# Design review of an antibody Fv against the GspB C-terminal domain

The starting design was an antibody Fv directed at a Sphaerotilaceae protein containing the C-terminal domain of the type II secretion system protein GspB.

Target sequence: MPRLAELPDSTRRDLPKLAISGSVYSDDPASRFVMINGEVMREGARLGPELVLEHIGPRELVLRFRGQRYRQPI

Starting design: VH: QVQLQESGPGLVKPSETLSVTCTVSGGSSSDVYVNEGWIRQPPGKGLEWIGSILHDGSTNYNPSLKSRVTISVDTSKNQFSLKLSSVTAADTAVYYCARMAVRFRERGGRPTIIVEHHWGQGTLVTVSS VL: DIQMTQSPSTLSASVGDSVTITCRASQSIGKSLAWYQQKPGKAPKLLIYKASTLESGVPSRFSGSGSGTEFTLTISSLQPDDFATYYCQQMYDGLITFGQGTKLEIK

Predicted starting complex, target first:
Amino acid sequence: MPRLAELPDSTRRDLPKLAISGSVYSDDPASRFVMINGEVMREGARLGPELVLEHIGPRELVLRFRGQRYRQPI
Amino acid sequence: QVQLQESGPGLVKPSETLSVTCTVSGGSSSDVYVNEGWIRQPPGKGLEWIGSILHDGSTNYNPSLKSRVTISVDTSKNQFSLKLSSVTAADTAVYYCARMAVRFRERGGRPTIIVEHHWGQGTLVTVSS
Amino acid sequence: DIQMTQSPSTLSASVGDSVTITCRASQSIGKSLAWYQQKPGKAPKLLIYKASTLESGVPSRFSGSGSGTEFTLTISSLQPDDFATYYCQQMYDGLITFGQGTKLEIK
């Protein structure tokens, strides 16, 4: 699974801004969230028309943009 | 239940540092994320965000005030504070503290996310000779 | 800096009316917008966040809509308690900007 920096430049230009300001991790997925653009976001949240927050890890997120999964540090 | 109360001198001389402290009562150890901030309102005018301190201790400041603003936390006293240096009459305002907290609430064995927002009552600080 | 412009600055209406307040952002902010109500001598009260999500305890006659640069707050069937000043607030990019406010007055 590629990191954000490993995505093609054209793909990266189309990504919406994600201002991450904190997260809470737990072994129970129902107890996870990340603060994005001032809002609480859970696994499965839509962050844009083509962008889904798929997984919240302890140090990184897994996102899906136009069907492509990638990982991003928190 | 959470309550916020601002305290500080009501009068500050020009060129000095304005200092206001917010005391948080009723905060919970179950809060898993906290963001605290300062907003001001000159009499008869609109709201202006000054800055916030995030859960990890990092700060975000209004770019127009950034060179004069410091926000800090004293967890042992359940307080967070604003310092605004080199004040002028334009800094006369009601100063509000605000707090956003996130916690989990279990219902039927599944946690839900509760986000709470609280504001203090505001305190007027006048900058005058 | 993201600028937030509210219109109108003042709005006169009667109990039972429906009113709409508009907020425009100088650049796209997605849905990172909140609405606040403030009565004289009191702190602002959060009504709506994420552009359209109602805060707990806020009556359903309040509604918000919009995304990108154009947002509205609608208050249907105005009650006496609704005459106040309303502010929009963006929180995109970790900075916070308020609109200049809309004073809703009894006609």

Residues are numbered sequentially along each chain, and binder residues are marked VH or VL. All structures and binding outcomes were estimated by computation, and none was measured.

VH covered a largely hydrophobic face of the target's strands. VH Val32, Tyr33, Val102, Phe104 and Ile113 surrounded target Phe33, while VH Met100 met target Met35 and VH Val115 met target Val40. Alongside, VL Lys50 and Met91 lay against target Glu39, and VL Tyr92 reached the target's loop residues Lys17 and Asn37.

## The Phe33 face and its borders

Step 1 made VH V32I in CDR-H1, where valine had touched target Val24 and Phe33. With it introduced, predicted affinity fell. Isoleucine kept only Phe33, and contacts between VH Leu54 and target Ser21, VH Pro111 and target Ala30, and VL Tyr92 and target Lys17 were lost. The extra methyl group may have nudged the whole Fv.

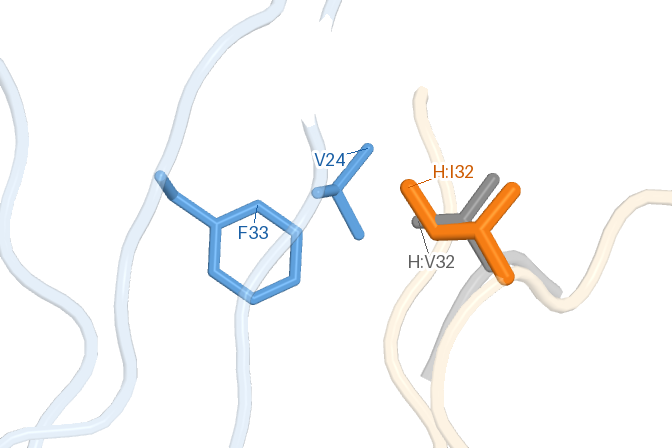
VH V32I is shown beside target Val24 and Phe33, with the old side chain gray, the new one orange and target residues blue. In every panel, a dashed line is a polar contact in that particular model; the description keeps to bonds found in a majority of the models.

Step 2 combined VH L54E, T112R and I113L. Leucine had rested on target Ser21 and isoleucine on target Phe33, Val40 and Arg42, while threonine had no lasting partner. Introducing these replacements decreased predicted affinity. The complex could not be modelled reliably, so the effects of the new charges and the reshaped hydrophobic side chain remained unclear.

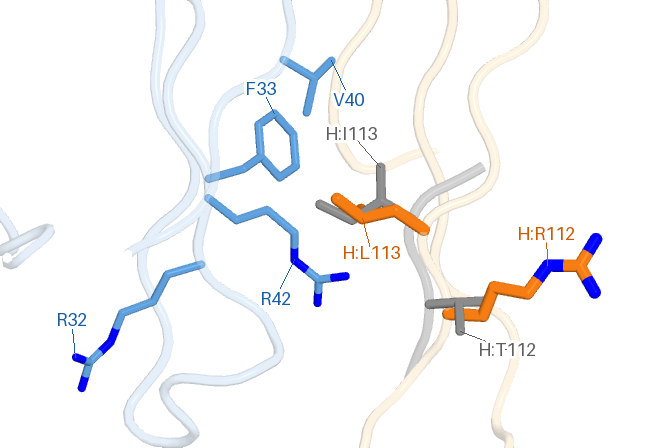
VH I113L and T112R are shown with target Arg32, Phe33, Val40 and Arg42.

Step 3 made VH V32L, F104E and I113T, replacing residues that had all touched target Phe33. Against the best design so far, still the starting one, computed binding was far worse. No dependable pose emerged, though surrounding a phenyl ring with more polar side chains plausibly cost hydrophobic packing.

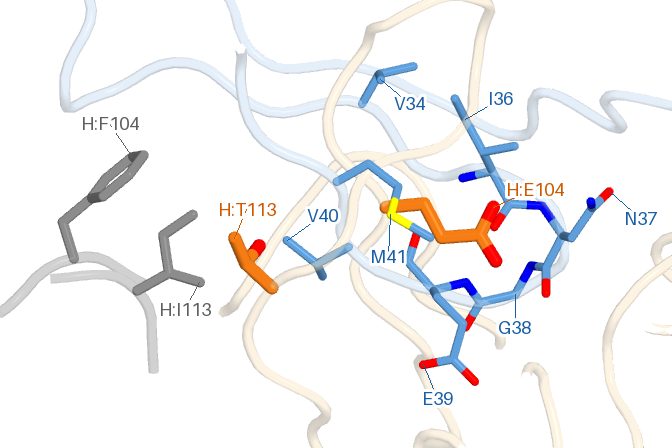
VH F104E and I113T are laid onto the earlier design's pose, near target Val34 and Ile36 through Met41.

Step 4 joined VH I113Y to VL S32E and Y92W. Isoleucine had bridged target Phe33, Val40 and Arg42, serine had grazed target Asn37, and tyrosine had lain on target Lys17 and Asn37. This variant was predicted to bind far more weakly than the best design so far. Its placement was uncertain, leaving crowding by the larger rings as only one possible cause.

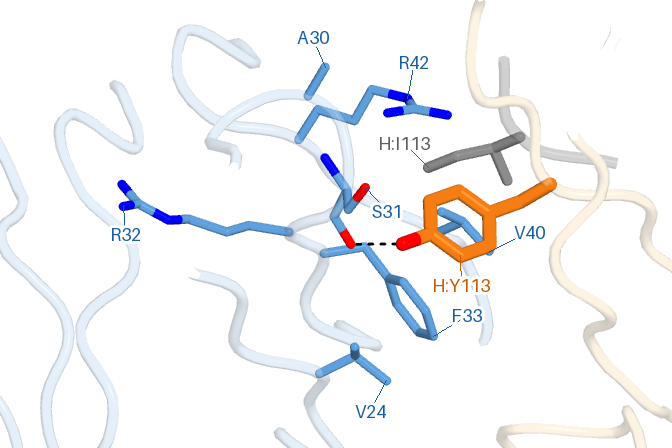
VH I113Y is shown with target residues including Phe33, Val40 and Arg42.

Step 5 made VL Y92D alone, replacing the CDR-L3 ring that lay on target Lys17 and Asn37. With aspartate in place, predicted affinity fell. The model gave no trustworthy geometry, but any attraction to the target lysine apparently failed to make up for the lost aromatic surface.

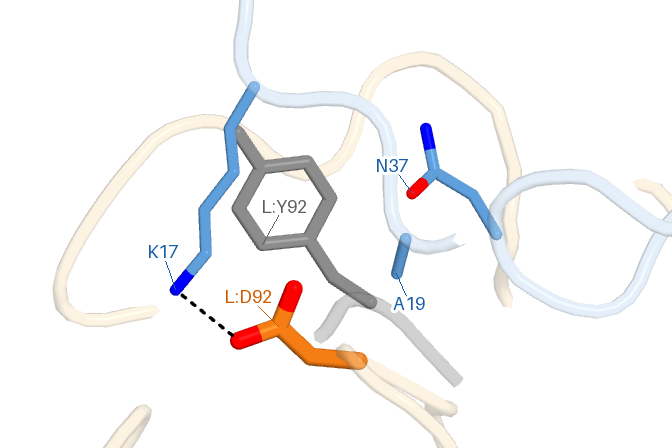
VL Y92D is shown with target Lys17, Ala19 and Asn37.

Step 6 combined VH F104Q and V115E with VL D93Q. On the target, the phenylalanine had touched Val24, Ser31 and Phe33, the valine had touched Val40, and the aspartate had brushed Ala19 and Asn37. Introducing the set lowered expected affinity. The pose was unresolved, although making two hydrophobic contacts polar was a plausible cost.

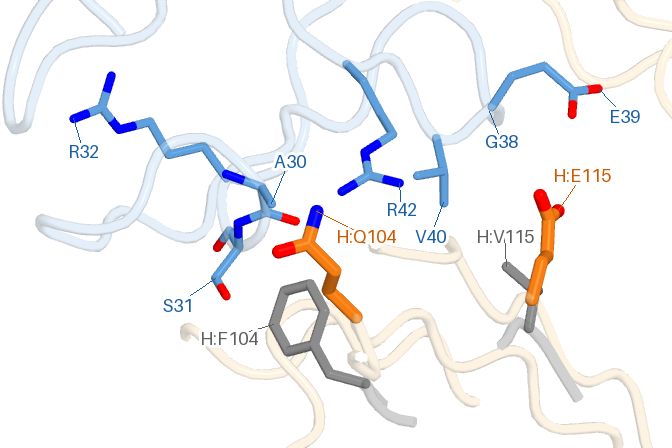
VH F104Q and V115E are laid onto the earlier design's pose, near target residues including Ser31, Glu39 and Val40.

Step 7 made VH I113V and V115H, whose original residues shared target Val40, and VL Y92F, over target Lys17 and Asn37. Compared with the best design so far, predicted binding was far worse. There were no reliable contacts to explain this. Shortening one neighbour of Val40 and making the other polar may have loosened that patch.

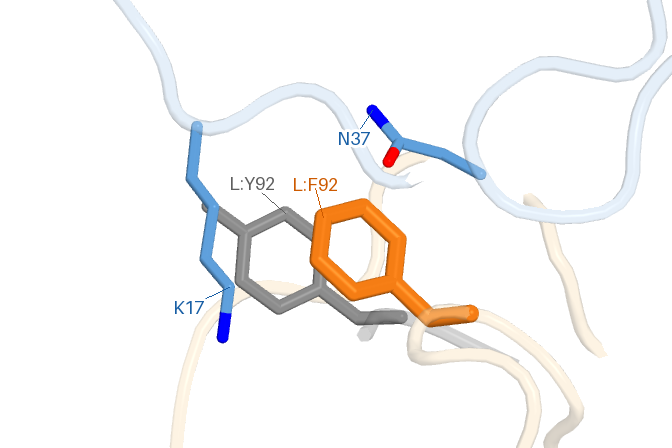
VL Y92F is shown with target Lys17 and Asn37.

## CDR-H3 and the Glu39 edge

Step 8 made VH F104G, removing the ring that had covered target Val24, Ser31 and Phe33. This variant was expected to bind more weakly than the best design so far. Glycine held no persistent contact, and the Fv adopted a different pose. The ring probably helped position CDR-H3, though glycine's flexibility could also have contributed.

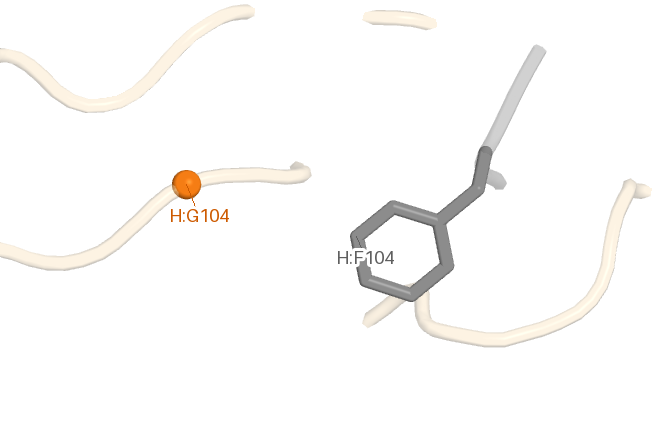
VH F104G is shown with the old binder laid onto the new pose and no target residue near enough to draw.

Step 9 made VL M91G, where methionine had leaned on target Gly38 and Glu39. With that side chain removed, computed affinity fell. Glycine did not engage the target consistently, and VH Phe104 also lost target Val24, suggesting that a side chain here helped seat both chains.

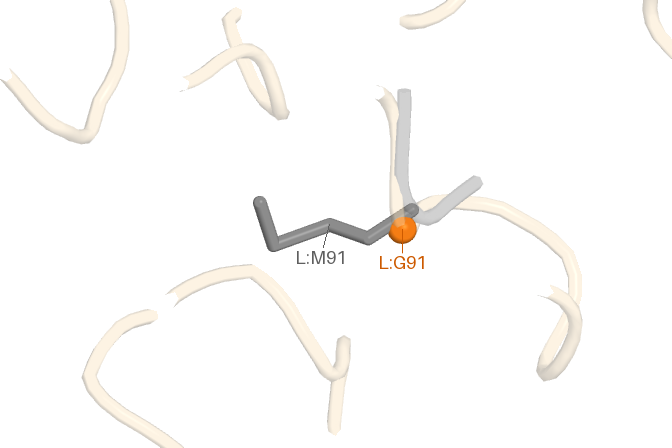
VL M91G is shown with the old binder laid onto the new pose and no target residue within drawing range.

Step 10 combined VH F104R and V115Q with VL Y92K. The old residues had touched the target's Phe33 patch, Val40, and the Lys17 and Asn37 pair, respectively. Introducing these replacements sharply decreased predicted affinity. No convincing pose was found. Losing two rings and adding positive charge near target Arg32 and Lys17 were both possible penalties.

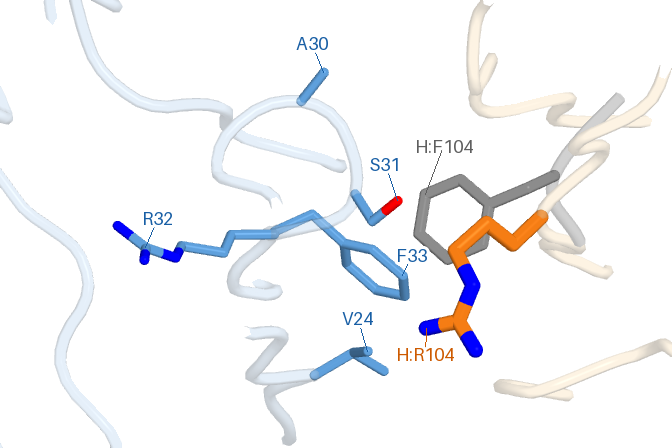
VH F104R is shown with target Val24 and Ala30 through Phe33.

Step 11 made VH L54F and F104Y with VL M91K. On the target, the leucine had met Ser21, the phenylalanine Val24, Ser31 and Phe33, and the methionine Gly38 and Glu39. Against the best design so far, predicted binding improved, and all three replacements were carried forward.

VH Phe54 stayed on target Ser21. VH Tyr104 gave up target Val24 and Phe33 but kept Ser31 and hydrogen-bonded to its backbone. VL Lys91 retained methionine's contacts, adding a hydrogen bond to the target Gly38 backbone and a salt bridge to Glu39. Lysine likely suited this edge because its long carbon chain can pack while its tip pairs with the acid, but no single replacement could be credited.

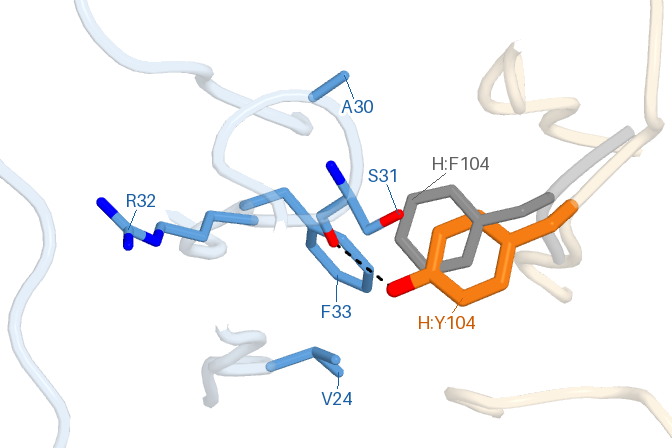
VH F104Y is shown with target Val24 and Ala30 through Phe33.

Step 12 made the reversals VH F54L and VL K91M, together with VL E55D. The phenylalanine had touched target Ser21, the lysine had bonded to target Gly38 and Glu39, and the glutamate had no regular partner. This variant was predicted to bind more weakly than the best design so far. VH Leu54 still met Ser21 and VL Asp55 remained unengaged, while VL Met91 touched only Gly38. Losing lysine's polar bonds was a likely cause, despite a new hydrogen bond from VL Ser32 to the target Asn37 backbone, but it was not isolated.

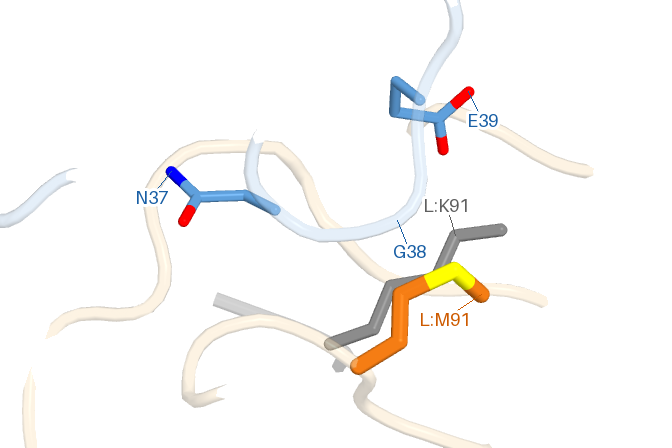
VL K91M is shown with target Asn37, Gly38 and Glu39.

Step 13 made VH V32W, V102W and Y104D. The valines had flanked target Phe33, and the tyrosine had bonded to target Ser31. With these introduced, predicted affinity fell steeply. The Fv could not be placed with confidence. Two tryptophans may have overfilled the space around Phe33, and aspartate lacked tyrosine's reach.

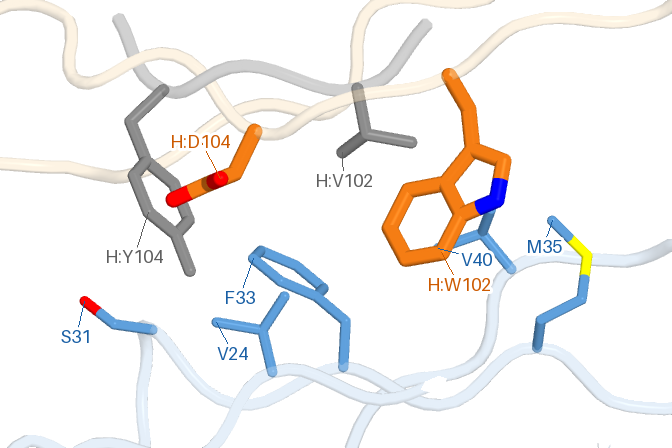
VH V102W and Y104D are shown with target Val24, Ser31, Phe33, Met35 and Val40.

## VL and the target's loops

Step 14 made VL D93S, where aspartate had only skimmed target Lys17, Ala19 and Asn37. Introducing serine left predicted affinity essentially unchanged, and it was not kept. The new residue rested on Lys17 and hydrogen-bonded to Asn37 through its own backbone. These gains may have been offset by losing a negative charge near the lysine.

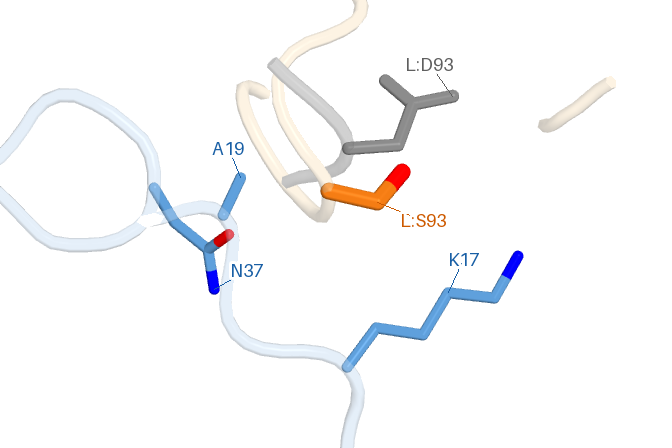
VL D93S is shown with target Lys17, Ala19 and Asn37.

Step 15 made VL Y92V. By then the tyrosine lay on target Lys17 and Asn37 and also hydrogen-bonded to the Lys17 backbone. Relative to the best design so far, computed binding was worse. Valine scarcely reached either residue, and VL Lys91 lost its hydrogen bond to target Gly38 and its salt bridge to Glu39. The ring therefore seemed to support its neighbour's interactions too.

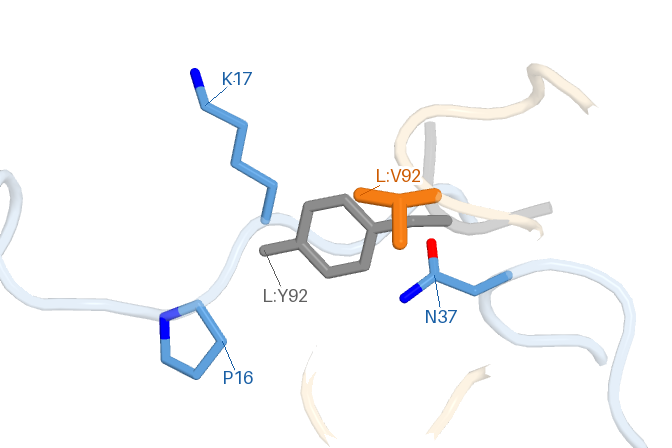
VL Y92V is shown with target Pro16, Lys17 and Asn37.

Step 16 made VL G94N, at a glycine in faint contact with target Ala19. This variant was predicted to bind more strongly than the best design so far and was carried forward. Asparagine settled against Ala19, and VL Ser32 gained a hydrogen bond to the target Asn37 backbone. Adding a side chain probably filled a gap and may have steadied CDR-L3.

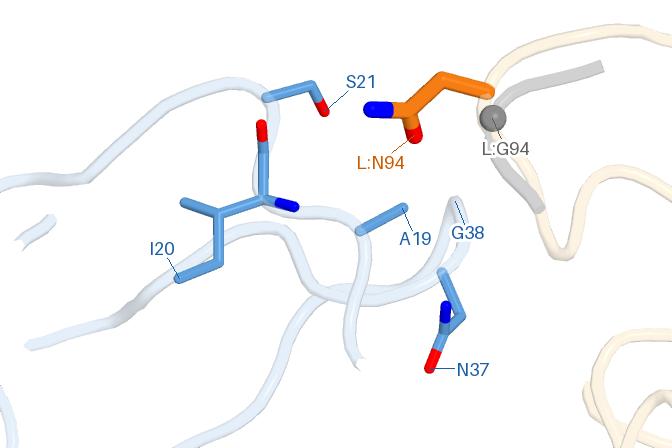
VL G94N is shown with target Ala19, Ile20, Ser21, Asn37 and Gly38.

Step 17 made VL Y92F alone. The tyrosine had packed against, and hydrogen-bonded with, both target Lys17 and Asn37. With phenylalanine introduced, predicted affinity held about steady, and tyrosine was retained. Phenylalanine preserved the packing and the bond from its own backbone to Asn37, losing only the bond to Lys17. The ring thus appeared more important than the hydroxyl. This also pointed to the VH replacements as the problem in step 7, although the surrounding design differed.

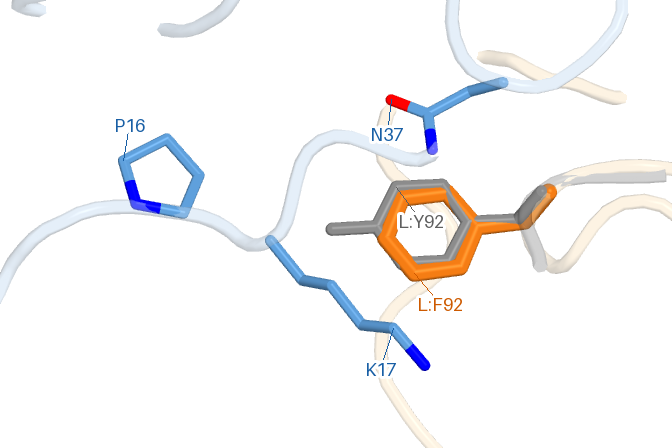
VL Y92F is shown with target Pro16, Lys17 and Asn37.

Step 18 made VL G30Y in CDR-L1, where glycine had made no sustained contact. Introducing tyrosine increased predicted affinity, and it was kept. The ring lay along the target loop formed by Arg46, Leu47, Gly48 and Pro49, while VH Pro111 lost target Ala30. The newly covered surface probably outweighed that loss, since a flat ring packs well against proline and exposed backbone.

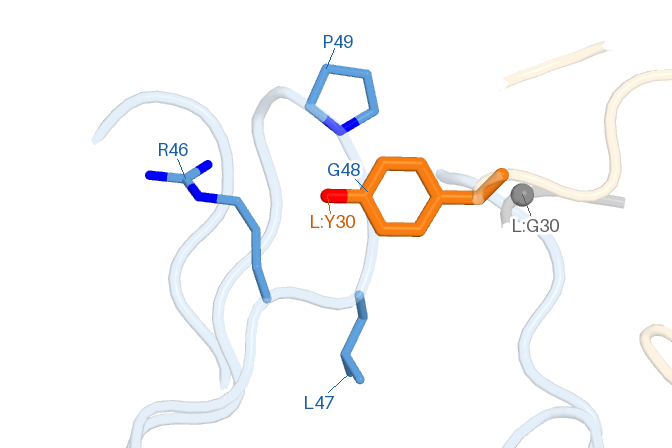
VL G30Y is shown with target Arg46, Leu47, Gly48 and Pro49.

## The interface as a whole

The best design overall came from step 18 and carried VH L54F and F104Y with VL G30Y, M91K and G94N. It was predicted to bind far better than the starting design, and its interface was modelled with confidence.

Final design: VH: QVQLQESGPGLVKPSETLSVTCTVSGGSSSDVYVNEGWIRQPPGKGLEWIGSIFHDGSTNYNPSLKSRVTISVDTSKNQFSLKLSSVTAADTAVYYCARMAVRYRERGGRPTIIVEHHWGQGTLVTVSS VL: DIQMTQSPSTLSASVGDSVTITCRASQSIYKSLAWYQQKPGKAPKLLIYKASTLESGVPSRFSGSGSGTEFTLTISSLQPDDFATYYCQQKYDNLITFGQGTKLEIK

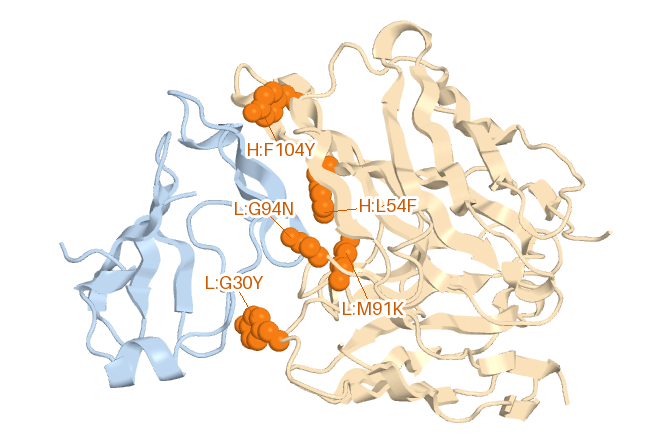
The whole final complex is shown with the target pale blue, the binder pale orange and side chains that differ from the start as orange spheres.

The predictions favored a hydrophobic VH surface over target Phe33, Met35 and Val40, built from VH Val32, Tyr33, Met100, Val102, Ile113 and Val115. Every variant that altered this group had weaker predicted binding, although only V32I was tested alone. At the rim, VH Phe54 on target Ser21 and VH Tyr104 on target Ser31 were favored as a set with VL Lys91, whose long, positive side chain paired with target Glu39. VL Lys50 held the same edge through the target Val40 backbone.

Toward the target's loops, the predictions favored an aromatic ring at VL 92, either tyrosine or phenylalanine, along with asparagine at VL 94 against target Ala19 and tyrosine at VL 30 against target Arg46 through Pro49. The clearest individual gains came from giving these two peripheral glycines side chains that reached the target. The predictions argued against cutting VH 104 or VL 91 back to glycine, against small or acidic residues at VL 92 and, less certainly because those replacements came in groups, against adding bulk, polarity or charge to the hydrophobic centre.